# Designing an antibody Fv against a DHHA1 domain protein

The target is a DHHA1 domain protein from Faecalibacterium duncaniae: MEASFVAVQVGSGVNISARSLGAVNVQVIMESLGGGGHQTMAAAQLKHITPEAARARIQTAIDQYRESQKKPLSKNEPESRKKEKQG

The starting Fv, its heavy (H:) and light (L:) chains each numbered sequentially: VH: QVQLVESGGGVVQPGRSLRLSCAASGFTLSSYSMHWVRQAPGKGLEWVAIIIQITGNDYYADSVKGRFTISRDNSKNTLHLQMNSLRAEDTAIYYCAREDQVIIGNQLAQYMNVWGQGTTVTVSS VL: QSVLTQPPSVSEAPRQRVTISCSGSSSKVDIDRVNWYQQFPGKAPKLLIYYNSYRASGVSDRFSGSKSGTSASLAISGLQSEDEAYYYCAAREFGNATRVFGGGTKLTVL

Here is the predicted structure of the unmutated complex.
Amino acid sequence: MEASFVAVQVGSGVNISARSLGAVNVQVIMESLGGGGHQTMAAAQLKHITPEAARARIQTAIDQYRESQKKPLSKNEPESRKKEKQG
Amino acid sequence: QVQLVESGGGVVQPGRSLRLSCAASGFTLSSYSMHWVRQAPGKGLEWVAIIIQITGNDYYADSVKGRFTISRDNSKNTLHLQMNSLRAEDTAIYYCAREDQVIIGNQLAQYMNVWGQGTTVTVSS
Amino acid sequence: QSVLTQPPSVSEAPRQRVTISCSGSSSKVDIDRVNWYQQFPGKAPKLLIYYNSYRASGVSDRFSGSKSGTSASLAISGLQSEDEAYYYCAAREFGNATRVFGGGTKLTVL
Repeated sequence: MEASFVAVQVGSGVNISARSLGAVNVQVIMESLGGGGHQTMAAAQLKHITPEAARARIQTAIDQYRESQKKPLSKNEPESRKKEKQG
Repeated sequence: QVQLVESGGGVVQPGRSLRLSCAASGFTLSSYSMHWVRQAPGKGLEWVAIIIQITGNDYYADSVKGRFTISRDNSKNTLHLQMNSLRAEDTAIYYCAREDQVIIGNQLAQYMNVWGQGTTVTVSS
Repeated sequence: QSVLTQPPSVSEAPRQRVTISCSGSSSKVDIDRVNWYQQFPGKAPKLLIYYNSYRASGVSDRFSGSKSGTSASLAISGLQSEDEAYYYCAAREFGNATRVFGGGTKLTVL
């Protein structure tokens, strides 16, 4: 298991804890949900959401992270070192 | 062509409410985190609020917590800022901004890459 | 005062180089991921630099960004009168999705 995400209801919201063995950067995932942390341990606090809806949002963030790990096209290349764009 | 256009500004008395709108065109608003940023006359930029793309959760600067609410209407591709209990200190130009993001190395870069031209709110007695 | 500190103003002669600093408490703001914005009077801000040193599309290579310790810097070389504007650094606060701008720096080209 490369990463784990635990969602716990707290009041009207959900607290998410994320941990990874290192290959998955959970900081990126949690920051995209409005949280933060470290590359192997991070968290987010979601407001006014059920645990079921929170798990769906976590999956969306994971899916976006996986898509970004496929070679991003020109948007991610530093313009100063891109020879083909004269940049 | 990507564009943001704010509206709803005006002159109001302290204690009253206003609702600002920000119409997005050329992109799907719900695919991006969105911000409100304000600038009082002769002052610098002050970050006001964000709505997170994935969750729809909202976060605020301390100066507006409990009085302002950011929201989005995805069917109309429009961002809103509901401003209640307005004070003279809220007088400012209000900008909406689209947050773009990319991964650089092993970190997430998030930055406000598309801005509207602003709408002016004046709170005076 | 702002958790990101910038000098209120800087000035330098045409064709020279100027540096604008941005410093912050490393316990409150992520000074390792700083963005820079340019604003002309009466206009909306425009992104110049993201993630410390990456130029936004269409931004001249006369603008560069760097970072050292708890400080970030925007440098502008070959100064032109068209560079007179306000410059803001911005960063994310730790632990949540809130952002902060520095107080802004007015650049005057003499």

Every structure and effect described here comes from computational prediction rather than measurement.

## Trial 1: L:R33D

In the L:R33D mutant, predicted target binding is greatly diminished. L:Arg33, in CDR-L1, forms a salt bridge with Glu31 on a target helix, whereas the aspartate variant has no reliable docking position. Facing one carboxylate with another probably turns attraction into repulsion. The starting design remains the parent sequence.

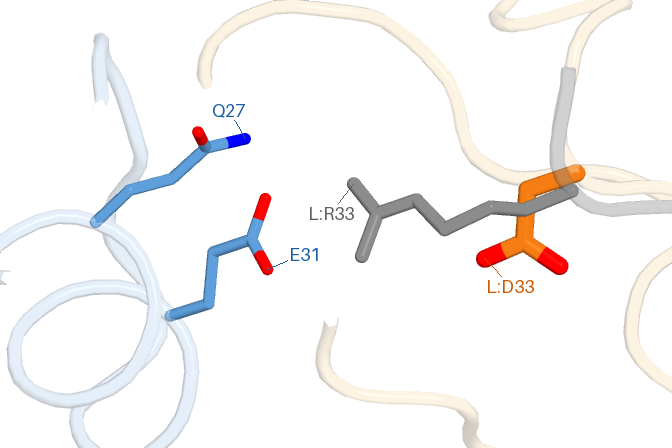
L:R33D, laid onto the parent's pose, near target Gln27 and Glu31, with the old side chain gray, the new one orange and target residues blue. Dashes in these pictures mark polar contacts in a single prediction; the text counts only contacts that most of the models share.

## Trial 2: L:Y54R

The L:Y54R variant is predicted to bind about as well as the parent sequence. L:Tyr54, in CDR-L2, rests against the target's Pro78, while arginine finds no lasting partner. The ring-to-proline contact therefore seems dispensable. The replacement is not kept.

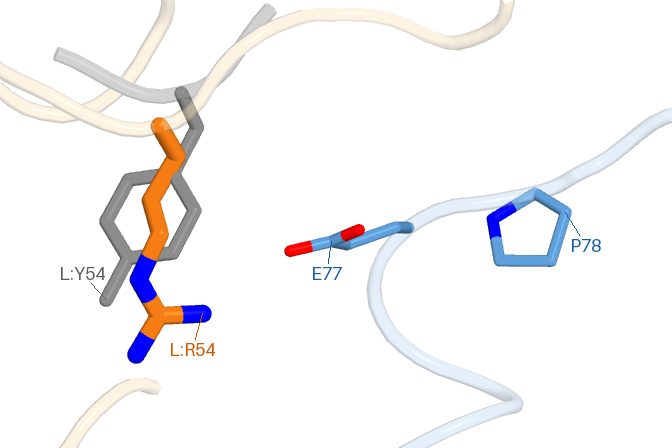
L:Y54R beside target Glu77 and Pro78.

## Trial 3: H:Q101S

With H:Q101S, the modelled association is stronger than in the parent sequence. Neither glutamine nor serine at this CDR-H3 position touches the target consistently, so direct contacts do not explain the gain, though the Fv does settle differently on the target. Serine is carried forward.

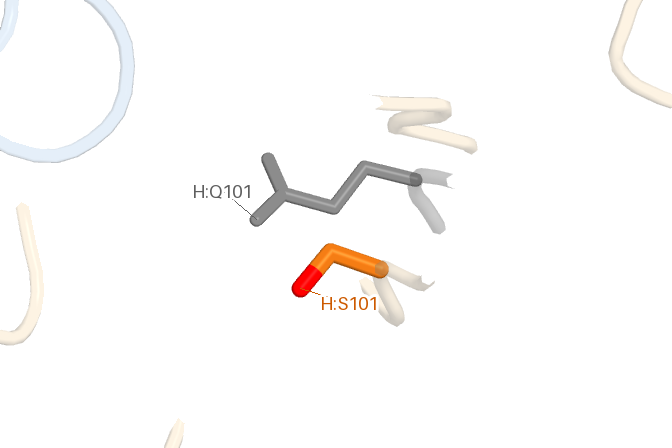
H:Q101S, with no target residue close enough to be drawn.

## Trial 4: H:V102A and H:I103V

Together, H:V102A and H:I103V are predicted to stabilize binding. Both shorten hydrophobic side chains in CDR-H3. H:Val102 grazes the target's Leu73, and alanine instead grazes Ser74 and Asn76. H:Ile103 lies against the target's helical Val28 and Ser68, of which valine retains only Ser68.

The pose moves, so a slimmer loop may seat more comfortably, but neither replacement can be credited alone. Both join the parent sequence.

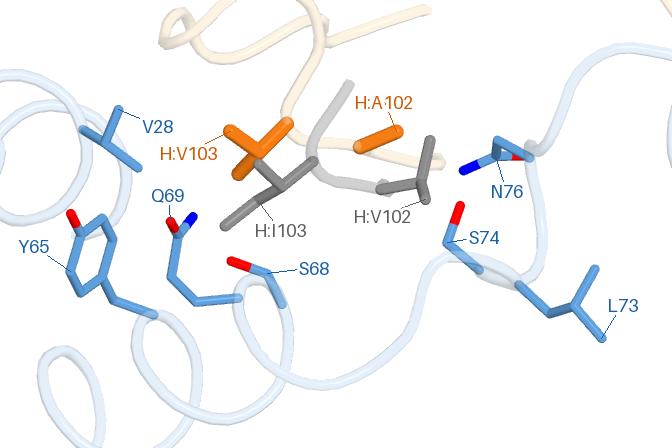
H:V102A and H:I103V with target residues including Val28, Ser68, Leu73, Ser74 and Asn76.

## Trial 5: H:S101R

Compared with the parent sequence, H:S101R is expected to bind better. H:Ser101 by now just brushes the target's Asn76, while arginine hydrogen-bonds to Ser32 and Gln64 on two target helices. Its reach and multiple donors plausibly help in this setting, even though the binder shifts and H:Leu108 loses contact with Ser32. Arginine is adopted.

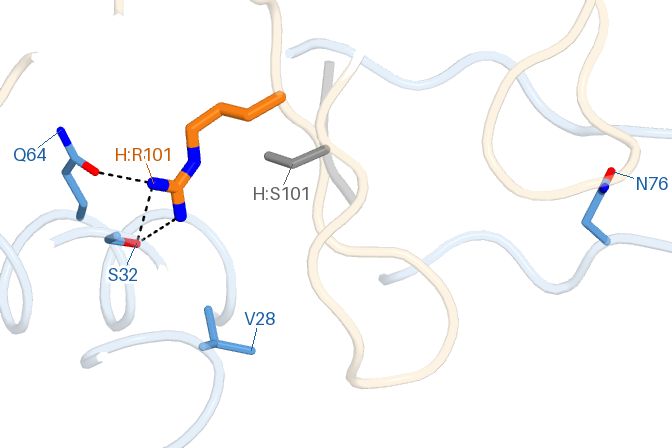
H:S101R among target Val28, Ser32, Gln64 and Asn76.

## Trial 6: L:N96S

L:N96S essentially leaves predicted binding as it is. Both small polar residues in CDR-L3 only skim the target's loop residue Gly34. The pose adjusts and H:Gln107 gains a hydrogen bond to target Gln27, with no clear net benefit. The parent sequence keeps asparagine.

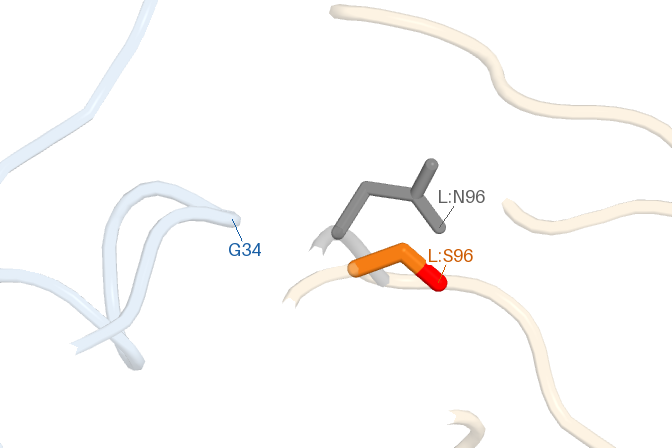
L:N96S next to target Gly34.

## Trial 7: L:R55D

In the L:R55D mutant, predicted binding is roughly preserved. Neither residue at this CDR-L2 position holds a contact with the target, although the pose changes. Unlike at L:Arg33, charge reversal here breaks no salt bridge to the target, which probably explains the tolerance. The parent sequence is unchanged.

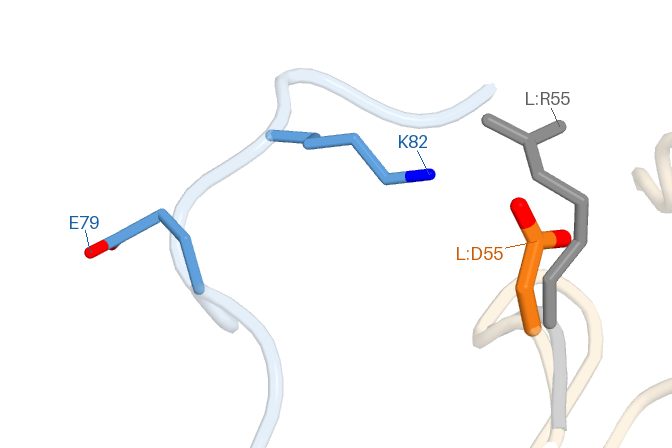
L:R55D with target Glu79 and Lys82.

## Trial 8: H:R101K, H:A102V, H:V103I and L:R33K

The variant combining H:R101K, H:A102V, H:V103I and L:R33K is a weaker predicted binder than the parent sequence. H:Lys101 keeps the hydrogen bond to target Gln64 but not the one to Ser32. The restored H:Val102 and H:Ile103 add packing on target Leu73 and Val28 respectively, and L:Lys33 maintains the Glu31 salt bridge.

In the altered pose, H:Tyr59 meets target Lys47 and L:Arg92 bonds to the Glu31 backbone, but L:Asp30 comes close to that glutamate's like charge. Repulsion, the lost bond or the bulkier loop could each contribute. The set is dropped.

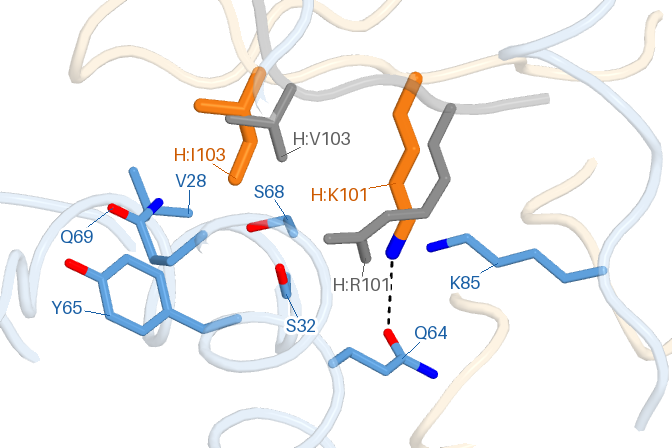
H:R101K and H:V103I with target residues including Val28, Ser32, Gln64 and Ser68.

## Trial 9: L:R92K and L:A97G

With L:R92K and L:A97G, the computed association is far weaker than in the parent sequence. In CDR-L3, L:Arg92 lies along target Glu31 and hydrogen-bonds to the Gly35 backbone. Lysine keeps the bond but loses the packing, while alanine and glycine at L:97 both touch Gly34 only lightly.

The pose shifts, perhaps because lysine lacks arginine's flat guanidinium group or because glycine loosens the loop. Neither replacement is kept.

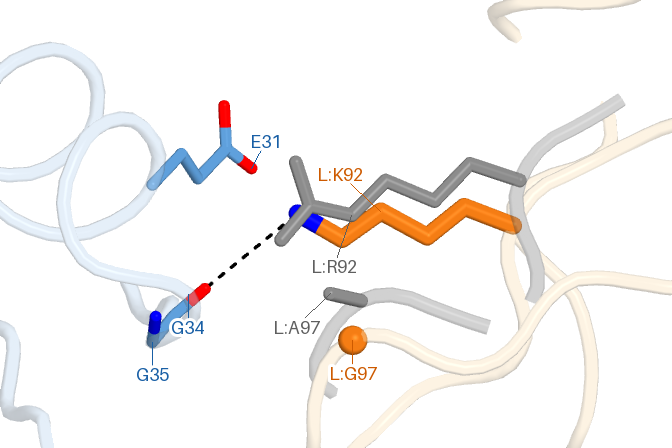
L:R92K and L:A97G facing target Glu31, Gly34 and Gly35.

## Trial 10: L:R33Y

L:R33Y is predicted to be strongly destabilizing for binding. Tyrosine gives up the salt bridge to target Glu31 and makes no stable contact in its place. The Fv also moves, and H:Arg101 loses its bond to target Gln64.

Since a neutral ring fares badly here, as aspartate does, the position seems to need a positive charge rather than merely the absence of a negative one. L:Arg33 stays.

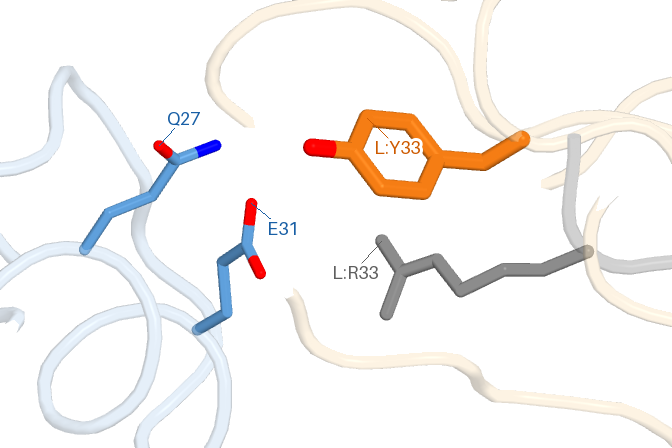
L:R33Y near target Gln27 and Glu31.

## Trial 11: H:V103Q, H:N106E, L:Y54S and L:A97H

Against the parent sequence, the combination of H:V103Q, H:N106E, L:Y54S and L:A97H is expected to bind far worse. In the parent, H:Val103 sits on target Ser68, H:Asn106 hydrogen-bonds to the loop residues Asn25 and Gln39, L:Tyr54 leans on Asn76, and L:Ala97 grazes Gly34.

The variant yields no trustworthy pose, so its contacts cannot be read. Swapping the hydrogen-donating amide of H:Asn106 for a carboxylate is one possible cause among several. All four are discarded.

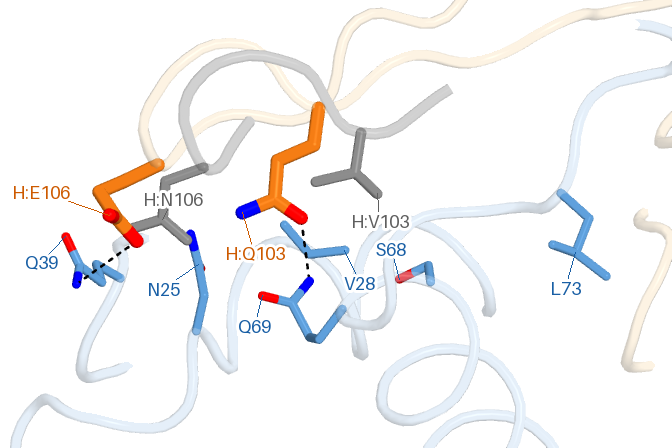
H:N106E and H:V103Q with target residues including Asn25, Gln39 and Ser68.

## Trial 12: H:I54E

H:I54E sharply reduces predicted binding. H:Ile54, in CDR-H2, nestles between target helices against Ser32, Leu33, Arg57, Thr60, Ala61 and Gln64, and its backbone hydrogen-bonds to Arg57. With glutamate, no convincing complex emerges.

Despite the nearby arginine, this pocket appears to need a sizeable nonpolar side chain, and burying a carboxylate would mean stripping away its water. Isoleucine is retained.

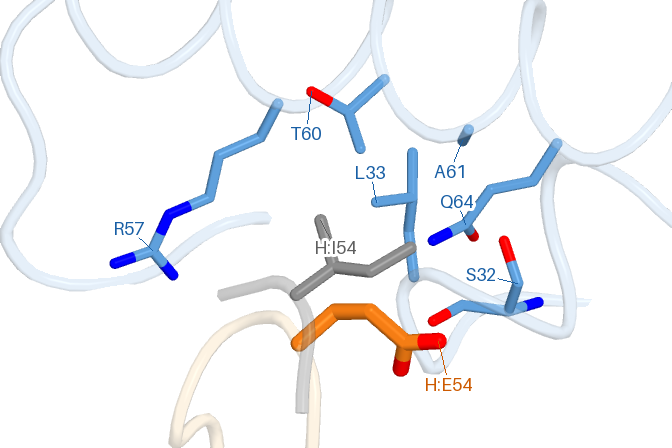
H:I54E amid target Ser32, Leu33, Arg57, Thr60, Ala61 and Gln64.

## Trial 13: H:N57I and H:R101Y

In the H:N57I and H:R101Y double mutant, modelled binding is severely diminished. H:Asn57, in CDR-H2, packs against Lys47 on a target strand and hydrogen-bonds to its backbone, which an isoleucine side chain cannot do. Tyrosine displaces the arginine that links target Ser32 and Gln64.

The variant's placement is too uncertain to show which change matters more. The parent sequence stands.

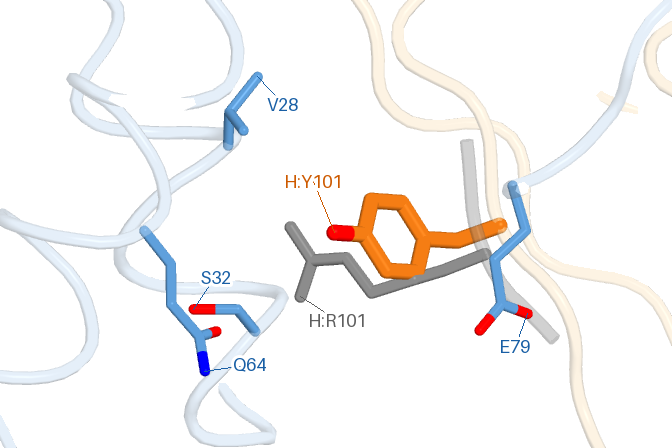
H:R101Y with target Val28, Ser32, Gln64 and Glu79.

## Trial 14: H:Q53R

The H:Q53R variant is a much weaker predicted binder than the parent sequence. H:Gln53, in CDR-H2, hydrogen-bonds to target Gln64, which arginine scarcely reaches. Elsewhere, H:Asn106 loses its bond to target Gln39 and H:Tyr59 gains contact with Gly34.

Arginine may fit poorly in these surroundings, but the contacts alone do not establish why the drop is so large. It is not adopted.

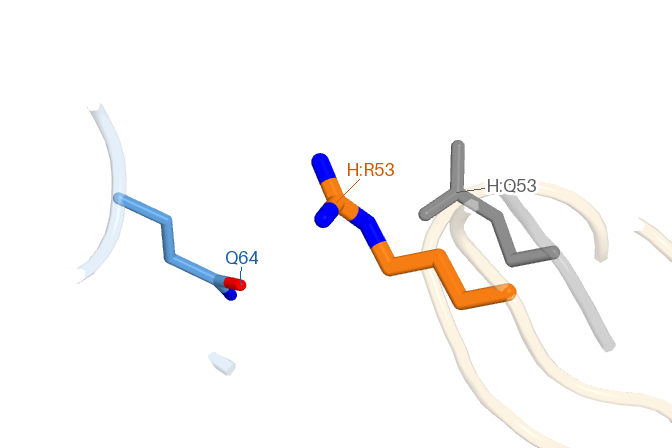
H:Q53R beside target Gln64.

## Trial 15: H:N106L, H:L108R, L:R92A and L:N96D

With H:N106L, H:L108R, L:R92A and L:N96D, the predicted association is much weaker than in the parent sequence. H:Leu106 keeps only the backbone bond to target Asn25, losing asparagine's side-chain bonds to Asn25 and Gln39. H:Leu108 covers target Val28 and Glu31, whereas arginine trades Glu31 for Tyr65 and bonds to Ser68 and Gln69. L:Ala92 abandons Glu31 and Gly35, and L:Asp96 merely skims Gly34 and Gly35.

As the binder shifts, H:Gln53, H:Ile54 and H:Thr55 lose interactions with target Gln64, Arg57 and Leu46 respectively, and L:Asp30 nears Glu31. The new contacts apparently cannot offset such widespread disruption, and the set is rejected.

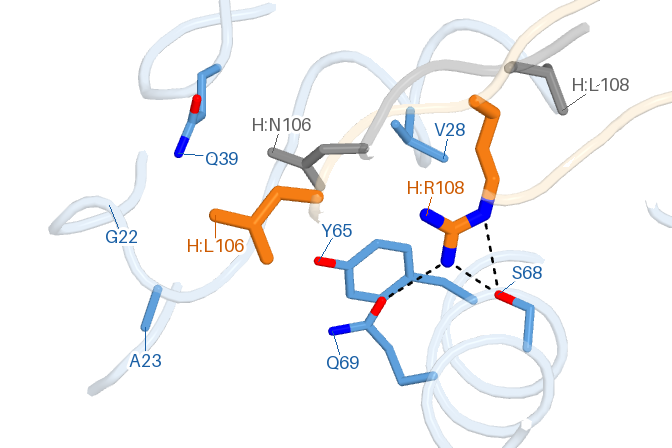
H:N106L and H:L108R with target residues including Val28, Gln39, Tyr65, Ser68 and Gln69.

## Trial 16: H:I54A, H:L108G, L:S53D and L:Y54S

As a group, H:I54A, H:L108G, L:S53D and L:Y54S are predicted to destabilize binding heavily. H:Ala54 keeps the backbone bond to target Arg57 but none of isoleucine's pocket packing. H:Gly108 leaves Glu31 and hardly meets Val28. L:Asp53 exchanges serine's contact with target Pro78 for a salt bridge to Lys75, and L:Ser54 lets go of Asn76.

In the new pose, H:Thr55 and H:Gln110 gain hydrogen bonds while H:Gln53 and H:Arg101 lose theirs. Removing two hydrophobic anchors is the likeliest cause, though neither removal is tested alone. Nothing is carried forward.

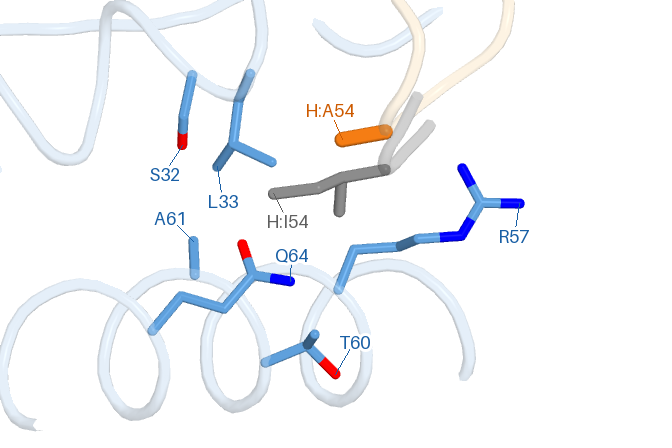
H:I54A amid target Ser32, Leu33, Arg57, Thr60, Ala61 and Gln64.

## Trial 17: H:S33N, H:Q53K, H:R101S and L:D32N

Relative to the parent sequence, the variant with H:S33N, H:Q53K, H:R101S and L:D32N is expected to bind better. The CDR-H1 and CDR-L1 positions, H:33 and L:32, have no persistent target contact before or after. H:Lys53 only brushes target Gln64, and H:Ser101 gives up arginine's bonds to Ser32 and Gln64, so none of these hydrogen bonds appears essential.

The pose shifts: L:Ala97 forms a backbone-to-backbone bond with target Gly34 and H:Tyr59 packs against Lys47, while H:Thr55 leaves Leu33. Better overall seating, or one less negative charge in the loop facing Glu31, might explain the gain, but no replacement is isolated. All four are kept.

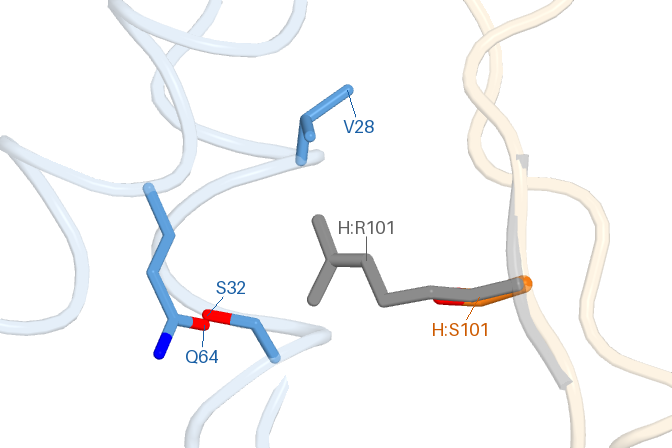
H:R101S with target Val28, Ser32 and Gln64.

## The final design

The trial 17 variant is the best overall, with a confidently modelled interface and far better predicted binding than the starting design. It carries H:S33N, H:Q53K, H:Q101S, H:V102A, H:I103V and L:D32N.

Its sequence is: VH: QVQLVESGGGVVQPGRSLRLSCAASGFTLSSYNMHWVRQAPGKGLEWVAIIIKITGNDYYADSVKGRFTISRDNSKNTLHLQMNSLRAEDTAIYYCAREDSAVIGNQLAQYMNVWGQGTTVTVSS VL: QSVLTQPPSVSEAPRQRVTISCSGSSSKVDINRVNWYQQFPGKAPKLLIYYNSYRASGVSDRFSGSKSGTSASLAISGLQSEDEAYYYCAAREFGNATRVFGGGTKLTVL

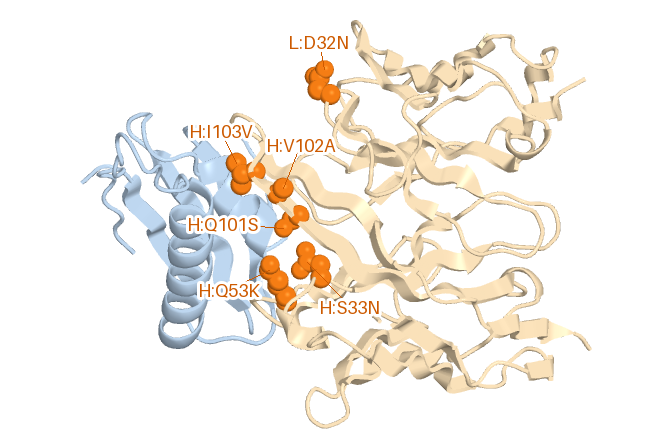
The whole final complex, with the target pale blue, the binder pale orange and side chains that differ from the start as orange spheres.

## What this target wants from a binder

The predictions favor a branched hydrophobic residue at H:54, filling the helical pocket around target Leu33 and Ala61, and a positive charge at L:33, preferably arginine, paired with target Glu31. In the final model, L:Arg92 adds a second salt bridge to Glu31, while H:Leu108 covers Val28 and Glu31.

They also favor keeping the contacts with the target's strands and loops, although none is tested by a single replacement. H:Asn57 and H:Tyr59 bond to the backbone of Lys47 and Gln45 respectively, H:Asp58 pairs with Lys47, H:Asn106 holds Asn25 through its backbone, and L:Ala97 does the same with Gly34.

In CDR-H3, the compact H:Ala102 and H:Val103 are favored as a pair, with serine or arginine at H:101 depending on the surrounding sequence. L:54, L:55 and L:96 tolerate the single replacements tried. The models argue against an acidic or aromatic residue at L:33, glutamate at H:54, arginine at H:53, and trading central hydrophobic packing for new polar contacts at the edge.